# Editing an antibody Fv against a bacterial cupin domain

An aspartate on a loop of the target, a bacterial cupin domain, meets three positively charged side chains of the starting antibody Fv. The rest of the site includes a small nonpolar patch, a polar stretch with two histidines, and the target's amino terminus. None of these binders has been made or assayed, so all structures and outcomes are computed predictions.

Target sequence: MAQAKATRLIDDARVLVTRFDFGPGDETGHHVHALPYVIVPLTDGLLRIADDTGTISETALQMGVPYSRPAGVSHNVINGADAPLSFMEIEIKT

Starting design: VH: QVQLVQSGAEVKKPGASVKVSCKAFGYTFTYYTIHWVRQAPGQGLEWVGWIVPYVGKTRYAQKFQGRVTMTRDTSISTAYMELSRLRSDDTAVYYCARAERPQFRDLDSWGQGTMVTVSS VL: DIQMTQSPSSVSASVGDRVTIACQASQYIFNNLNWYQQRPGKAPQLLIYAADNLQSGVPSRFSGSGSGTDFTLTINSLQPEDFATYYCQQGYSKTHTFGGGTKLEIK

Predicted structure:
């Protein structure tokens, strides 16, 4: 169990794109998003997400099916499955 | 060259309030979280809180809940920290700092600090 | 809250010495540990992020190691400008905490 590997792929005037790779049980650690963002799953998977109150929710990831979240989201993101999990995080600059 | 420039030193009496400003240069203000950290004379660093400039969301250390308010004005790339009901143990240098990486919350650029002295 | 314990609180050393500074977290923080240097009268400066990543512009004589709860900052071949106070900081939890600092003094 380790912290998810973050790889910065794009940093330009419009976007920040970071690939995240999780082994089973890996987590991001608690963080706050400065920007609105889009998640593009690179694998199927299950996220366990701890919010500011400590409440855990689960989100199924489907490869290639994206979703978006607003700036200010503050959480810890955990790979809840027994398999590796990856996604792209696209932060939107405006 | 990322730079954070803070307002000048303040001398206040107990019970007053102080508002410290932090103006950002050399990067886009709304892209990064701003943190406030204080240091009493001869003491270590103490985190006060953060603000997300894009939306204005804040988080404060429990010790400061109810006495601190962090705001920003995105039109002038400036963050503010206001501390109310000052007491002598609030005497400290107050720093603003930018968090570079959300995952690690490393504070890669710091303002020069604002000395706030609270004395009768 | 996660408490960060630094040791020693101060250390005396000579130019050219190798110095290690320890930081211990009260709970598991993975590699979410940053190190700062603060020279007298100056703002802190980031040295190392994520336990062992050297910040751009920081001399290679600085290195970090550790994960989980136990972390170390190492300074090889001390230089005169290295006499300062060093702080660790965890960025894992929703609140931030710093260690109490380690003052590195010239012997």
């Amino acid at each position: 169990m380790a912290q998810a590997k973050a790889t910065r792929l794009i940093d330009d005037a419009r976007v920040l794109v970071t690939r995240f790779d999780f082994g089973p049980g890996d987590e991001t650690g608690h963080h706050v998003h400065a920007l609105p963002y889009v998640i593009v799953p690179l694998t199927d998977g299950l996220l366990r997400i701890a919010d500011d109150t400590g409440t855990i929710s689960e989100t199924a990831l489907q490869m290639g099916v994206p979703y978006s979240r607003p700036a200010g989201v503050s959480h810890n993101v955990i790979n809840g499955a027994d398999a590796p999990l990856s996604f792209m995080e696209i932060e939107i600059k405006t | 060259q990322v730079q954070l420039v803070q307002s000048g030193a303040e001398v206040k009496k107990p019970g007053a309030s102080v508002k410290v400003s932090c103006k950002a240069f050399g990067y886009t203000f709304t892209y990064y979280t701003i943190h406030w950290v204080r240091q009493a004379p001869g003491q270590g660093l103490e985190w006060v809180g953060w603000i997300v400039p894009y939306v204005g969301k804040t988080r404060y250390a429990q010790k400061f809940q109810g006495r601190v308010t962090m705001t920003r004005d995105t039109s002038i790339s400036t963050a503010y920290m206001e501390l109310s009901r000052l007491r002598s143990d609030d005497t400290a240098v107050y720093y603003c700092a930018r968090a570079e990486r959300p995952q690690f919350r490393d504070l890669d650029s710091w303002g020069q600090g604002t000395m706030v002295t609270v004395s009768s | 809250d996660i408490q960060m314990t630094q040791s020693p609180s101060s250390v005396s050393a000579s130019v050219g010495d190798r110095v290690t500074i320890a930081c211990q977290a009260s709970q598991y923080i993975f590699n979410n540990l940053n190190w700062y240097q603060q020279r007298p009268g100056k703002a802190p400066q980031l040295l190392i992020y994520a336990a062992d990543n050297l910040q751009s512009g920081v001399p290679s004589r600085f290195s970090g190691s550790g994960s989980g709860t136990d972390f170390t900052l190492t300074i090889n071949s001390l230089q005169p400008e290295d006499f300062a106070t060093y702080y660790c900081q965890q960025g894992y939890s929703k609140t931030h905490t710093f260690g109490g600092g380690t003052k590195l003094e010239i012997k």

Binder residues carry H: for the heavy chain or L: for the light chain, and target residues have no prefix. Numbering runs sequentially along each chain. Each round edits the working design, meaning the best one so far.

## Round 1: H:Tyr54 to Phe and H:Val55 to Gln

Problem: In CDR-H2, H:Tyr54 rests against Leu35, Pro36 and Ala71, and H:Val55 also touches Ala71. Does changing them to Phe and Gln make the predicted association less stable?

Solution: Yes, far less stable, and the working design is unchanged. No reliable bound arrangement emerges. A longer, polar Gln may suit Ala71 poorly, but its effect cannot be separated from the loss of the Tyr hydroxyl.

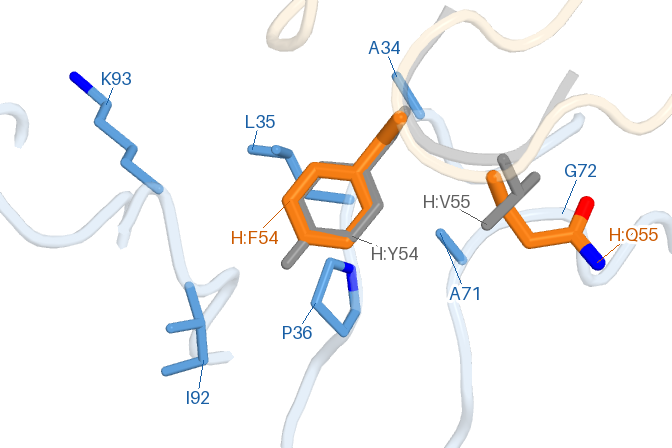
H:Tyr54 to Phe and H:Val55 to Gln, with old side chains gray, new ones orange, and target residues including Leu35, Pro36 and Ala71 blue. Throughout, dashed lines are the polar contacts of just the one model drawn; some don't hold up in repeat predictions, and the text doesn't count them.

## Round 2: H:Gln103 to Tyr

Problem: H:Gln103 in CDR-H3 lies against Phe20. If Tyr took its place, would the modelled complex be more or less stable?

Solution: More stable, and the edit joins the working design. H:Tyr103 keeps the Phe20 contact and also reaches Thr28. Its ring probably offers the aromatic Phe20 a broader, more rigid partner than Gln does.

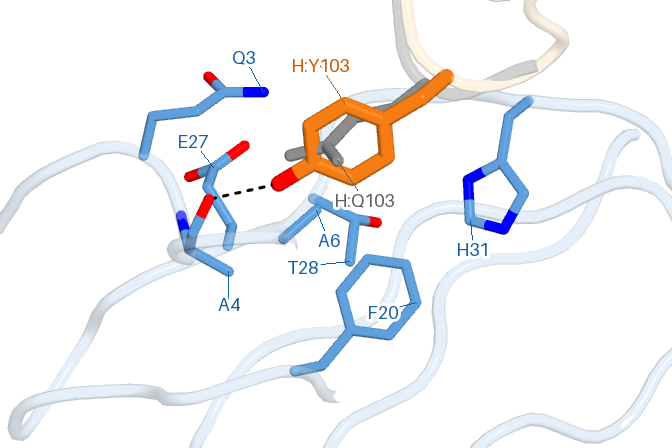
H:Gln103 to Tyr, near Phe20, Thr28 and His31.

## Round 3: H:Thr30 to Asn

Problem: H:Thr30 in CDR-H1 only grazes Ala34 and Leu35. Should an edit to Asn be avoided?

Solution: Not necessarily; it is predicted to be neutral, and the working design keeps Thr. Asn grazes the same pair, so swapping small polar side chains at this edge seems to matter little.

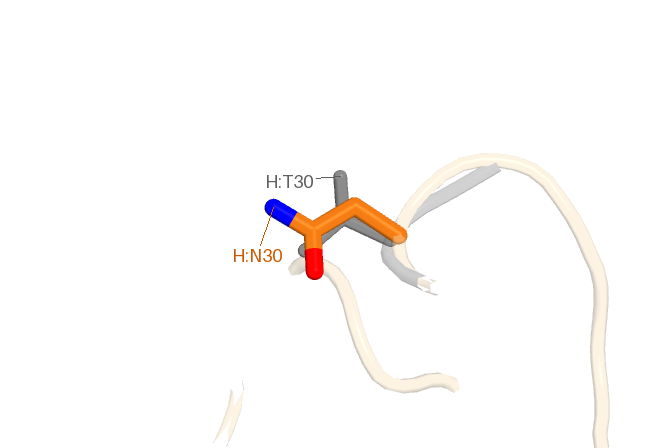
H:Thr30 to Asn, with no target residue near enough to draw.

## Round 4: H:Tyr31 to Arg

Problem: H:Tyr31 in CDR-H1 leans on Leu35 and Lys93. Does an edit to Arg hurt or help predicted binding?

Solution: It hurts, so Tyr stays. Arg retains both contacts and adds a hydrogen bond to the Ala13 backbone, but it brings a positive charge close to Lys93. The repulsion plausibly outweighs the new bond.

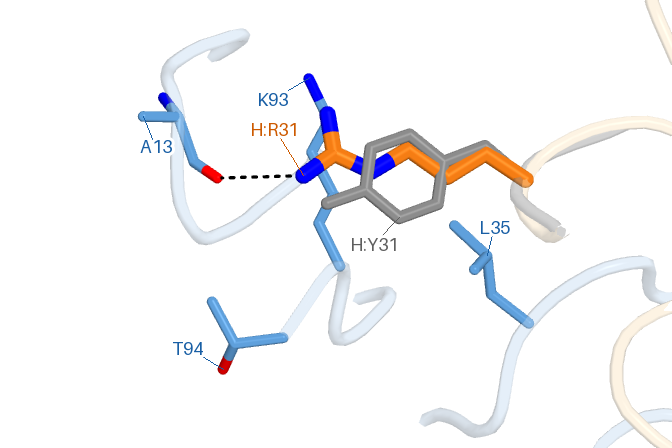
H:Tyr31 to Arg, beside Ala13, Leu35 and Lys93.

## Round 5: L:Asn32 to Tyr and L:Ser93 to His

Problem: L:Asn32 in CDR-L1 hydrogen-bonds to Gln3, while L:Ser93 in CDR-L3 brushes the target's His30. Does changing them to Tyr and His make the association less stable?

Solution: No, computed stability is about the same, and neither edit is kept. L:Tyr32 still bonds to Gln3, lies against Gln3, Thr28 and Gly29, and bonds to the Thr28 backbone. L:His93 remains peripheral. Elsewhere, L:Asn31 gains a hydrogen bond to Gln3, but H:Lys57 loses its salt bridge to Asp52. The gains and the loss may cancel.

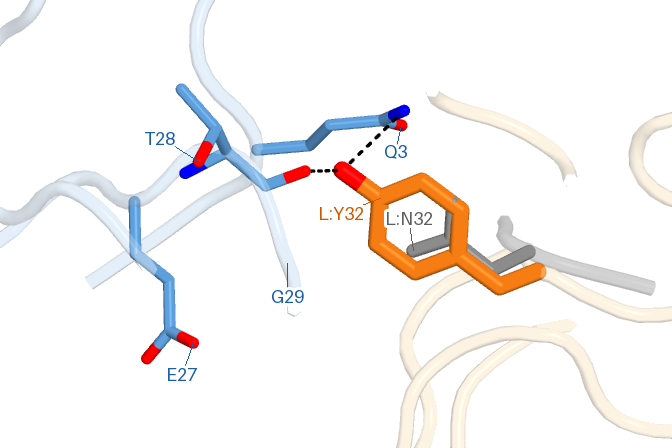
L:Asn32 to Tyr, with Gln3, Thr28 and Gly29.

## Round 6: H:Val55 to Tyr

Problem: H:Val55 sits against Ala71. With Tyr there, would the complex be more or less stable?

Solution: Much less stable in the prediction, so Val stays. The binder cannot be placed with confidence, which leaves no new contacts to inspect. A likely reading is that the spot beside Ala71 suits a compact nonpolar side chain and cannot take a large ring.

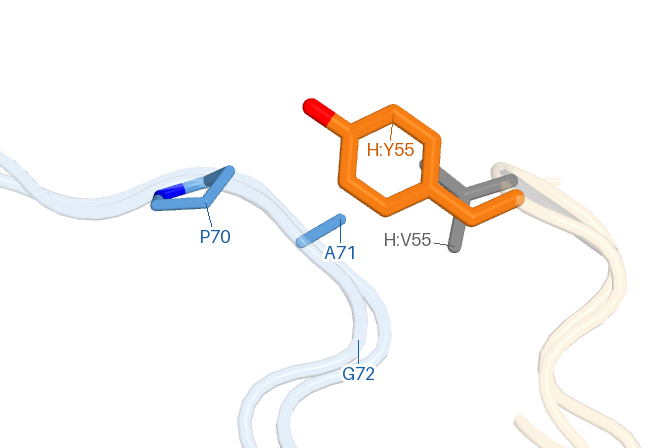
H:Val55 to Tyr, next to Pro70, Ala71 and Gly72.

## Round 7: H:Tyr31 to Phe and H:Val55 to Thr

Problem: H:Tyr31 contacts Leu35 and Lys93, and H:Val55 contacts Ala71. Should the paired edits to Phe and Thr be avoided?

Solution: Yes, predicted binding drops, and both are set aside. The new residues touch the same partners, so the contacts do not explain the loss. Thr puts a hydroxyl where Val has a methyl, which might be unfavorable beside Ala71, though either edit could be responsible.

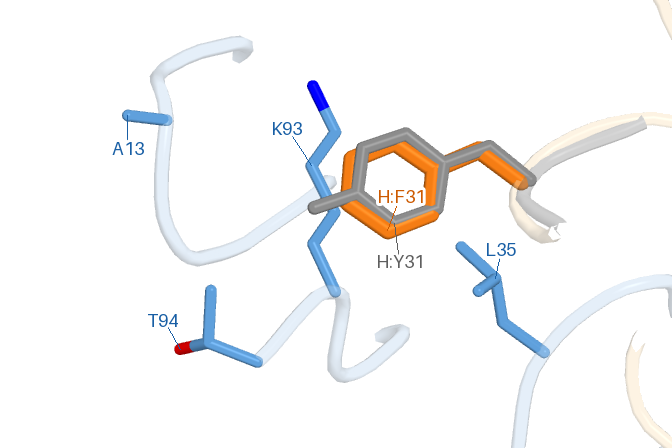
H:Tyr31 to Phe, near Leu35 and Lys93.

## Round 8: H:Thr33 to Trp and L:Lys94 to Tyr

Problem: H:Thr33 in CDR-H1 touches Ala34. L:Lys94 in CDR-L3 lies along the target's His30 and Asp52 and hydrogen-bonds to the Asp52 backbone. Does changing them to Trp and Tyr hurt or help?

Solution: It hurts predicted binding greatly, and neither edit is kept. The modelled complex is too uncertain to interpret. Trp may crowd Ala34, Tyr may forfeit the lysine's backbone bond, or both may happen.

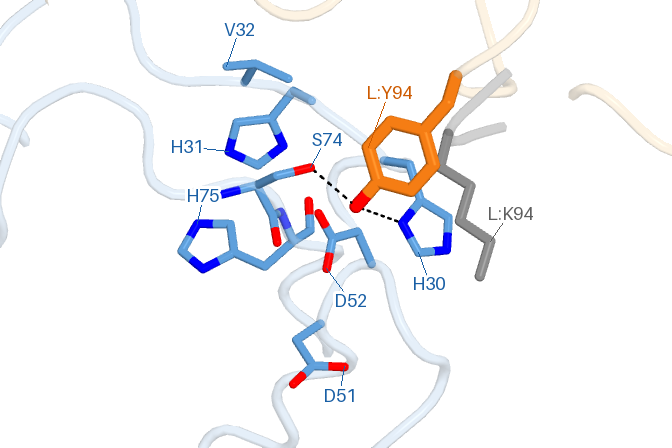
L:Lys94 to Tyr, among the target's His30, Val32 and Asp52.

## Round 9: L:Phe30 to Tyr

Problem: L:Phe30 in CDR-L1 covers Met1, Ala2, Gln3 and Glu27. Does an edit to Tyr make the association less stable?

Solution: No, predicted stability hardly moves, and the working design is unchanged. Tyr covers the same residues and hydrogen-bonds to Glu27. That bond may only repay the cost of taking both groups away from water.

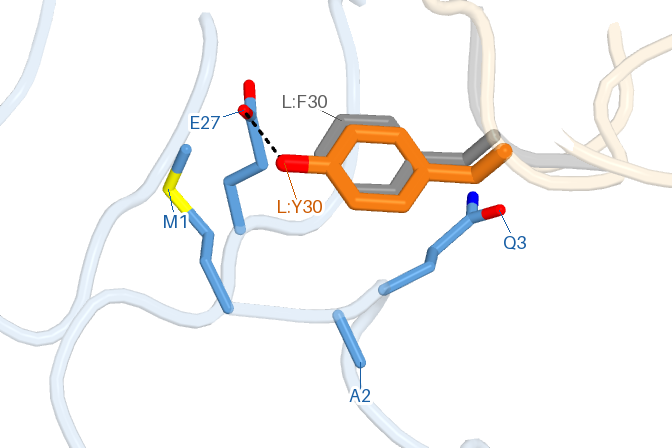
L:Phe30 to Tyr, with Met1, Ala2, Gln3 and Glu27.

## Round 10: H:Arg59 to Lys

Problem: H:Arg59 in CDR-H2 rests on Asp52 and forms a salt bridge with it. If Lys replaced it, would the modelled complex be more or less stable?

Solution: About equally stable, so the edit is not adopted. Lys scarcely reaches Asp52 and makes no salt bridge, which suggests that this ion pair contributes little overall.

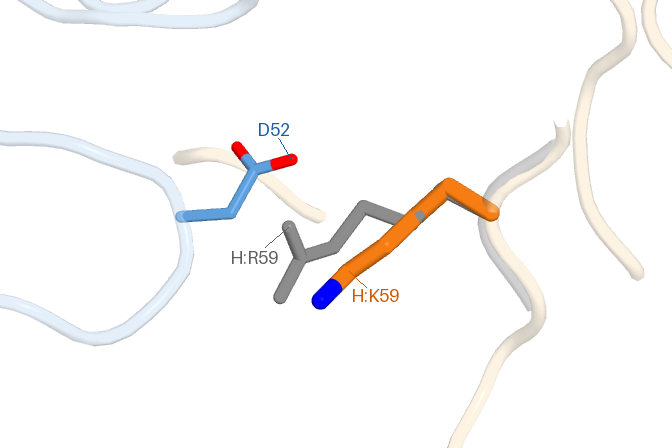
H:Arg59 to Lys, beside Asp52.

## Round 11: H:Tyr31 to Gln and L:Ser93 to Gln

Problem: H:Tyr31 meets Leu35 and Lys93, while L:Ser93 skims the target's His30. Should Gln at both positions be avoided?

Solution: Not necessarily; the pair is computed to be neutral and is not carried forward. H:Gln31 preserves both contacts, and L:Gln93 stays at the margin. Leu35 and Lys93 apparently do not require an aromatic partner here.

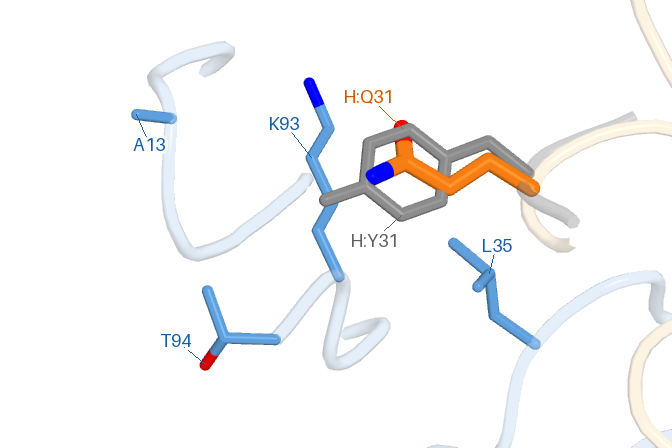
H:Tyr31 to Gln, near Leu35 and Lys93.

## Round 12: H:Tyr54 to Leu and H:Arg59 to Met

Problem: H:Tyr54 spans Leu35, Pro36 and Ala71, and H:Arg59 pairs with the charge of Asp52. Does changing them to Leu and Met hurt or help predicted binding?

Solution: It helps, and both edits enter the working design. H:Leu54 touches only Leu35, and H:Met59 rests on Asp52 without a salt bridge, so the contacts offer no obvious cause. Leu may fit Leu35 more comfortably, or Met may ease the crowding of positive charges around Asp52. Neither can be credited alone.

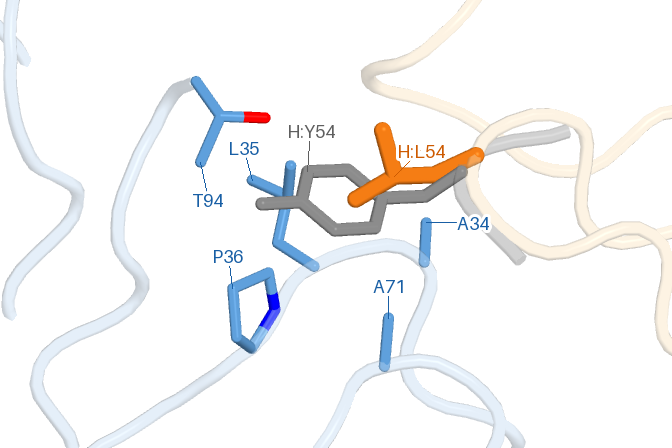
H:Tyr54 to Leu, with Leu35, Pro36 and Ala71.

## Round 13: H:Ala99 to Glu

Problem: H:Ala99 in CDR-H3 has no lasting contact with the target. Does an edit to Glu make the association less stable?

Solution: No, the predicted association becomes more stable, and the working design takes the edit. Glu itself only brushes Val32, but H:Thr33 now settles against that residue. The benefit may be indirect, with the longer side chain helping to position the neighboring loop.

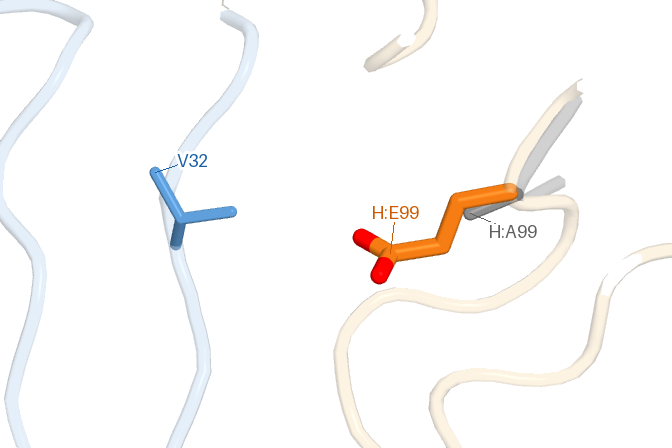
H:Ala99 to Glu, near Val32.

## Round 14: L:Phe30 to His and L:His96 to Leu

Problem: L:Phe30 lies over Met1, Ala2, Gln3 and Glu27, while L:His96 in CDR-L3 has no consistent target partner. If they became His and Leu, would the modelled complex be more or less stable?

Solution: More stable, and both edits are carried forward. L:His30 keeps those contacts and adds hydrogen bonds to Glu27 and the Gln3 backbone, so a small polar ring may suit this corner. L:Leu96 still has no regular target contact but could improve packing within the Fv, so the credit remains unassigned.

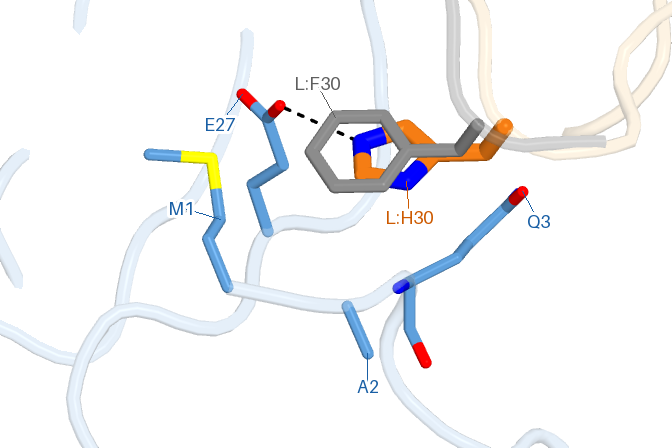
L:Phe30 to His, beside Met1, Ala2, Gln3 and Glu27.

## Round 15: L:Asn31 to Arg

Problem: L:Asn31 in CDR-L1 makes only glancing contact with Gln3. Should an edit to Arg be avoided?

Solution: Not necessarily; expected binding is about the same, and Asn stays. Arg also just grazes Gln3, while L:His30 loses its contact with Met1, seemingly at little cost.

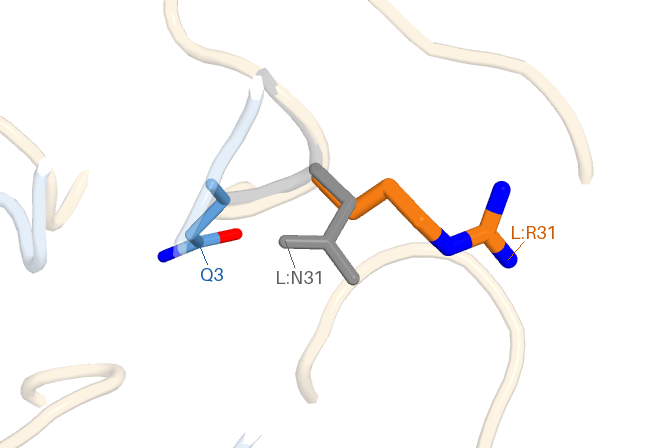
L:Asn31 to Arg, near Gln3.

## Round 16: H:Tyr31 to Glu

Problem: H:Tyr31 lies against Leu35 and Lys93. Does an edit to Glu hurt or help predicted binding?

Solution: Neither, and the working design keeps Tyr. Glu holds both contacts but forms no salt bridge with Lys93. The position appears to penalize a positive charge without rewarding a negative one.

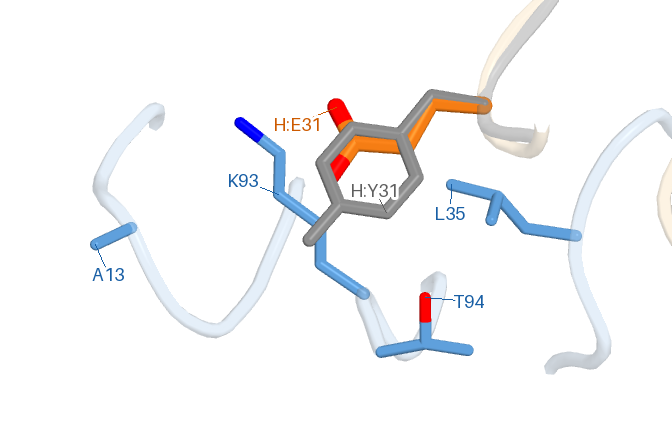
H:Tyr31 to Glu, with Leu35 and Lys93.

## The final design

The best design overall is the one from round 14, which is predicted to bind far better than the start. It carries H:Tyr54 to Leu, H:Arg59 to Met, H:Ala99 to Glu, H:Gln103 to Tyr, L:Phe30 to His and L:His96 to Leu, and its interface is modelled with confidence.

Final sequence: VH: QVQLVQSGAEVKKPGASVKVSCKAFGYTFTYYTIHWVRQAPGQGLEWVGWIVPLVGKTMYAQKFQGRVTMTRDTSISTAYMELSRLRSDDTAVYYCAREERPYFRDLDSWGQGTMVTVSS VL: DIQMTQSPSSVSASVGDRVTIACQASQYIHNNLNWYQQRPGKAPQLLIYAADNLQSGVPSRFSGSGSGTDFTLTINSLQPEDFATYYCQQGYSKTLTFGGGTKLEIK

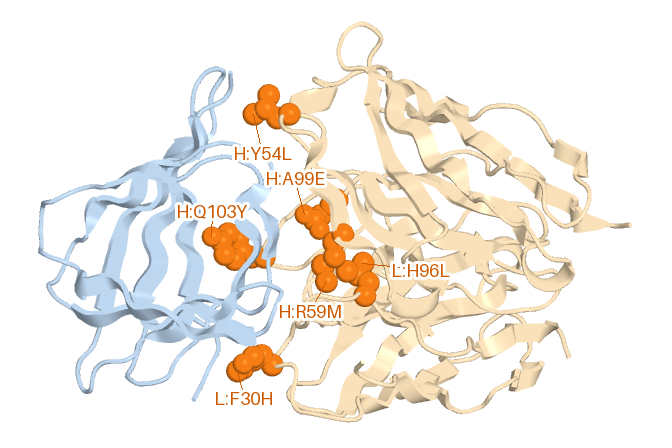
The whole final complex, with the target pale blue, the binder pale orange, and side chains that differ from the start as orange spheres.

## What this target wants from a binder

At H:103, the predictions favor an aromatic ring with a polar tip. In the final complex, H:Tyr103 lies against Phe20 and Thr28 and hydrogen-bonds to His31 and Glu89.

Along CDR-H2 they favor mostly nonpolar side chains: H:Trp50 on Val32 and Ser74, H:Val52 on Ala34 and Gly72, H:Leu54 on Leu35, and a compact H:Val55 on Ala71. H:Lys57 adds a bond to the Gly72 backbone. Nearby, H:Thr33 meets Val32, perhaps helped by H:Glu99. Salt bridges to Asp52 appear dispensable, since the final design has none.

On the light chain they favor side chains that can hydrogen-bond. L:His30 bonds to Gln3 and Glu27, L:Asn32 to Gln3, and L:Lys94 to the Asp52 backbone. L:Tyr92 bonds to Glu27 and also pairs its backbone with that of the target's His30.

The predictions argue against a positive charge at H:31 and a large ring at H:55. With less certainty, because these edits come only in pairs, they also disfavor polar side chains at H:55 and the combination of bulky aromatics at H:33 and L:94.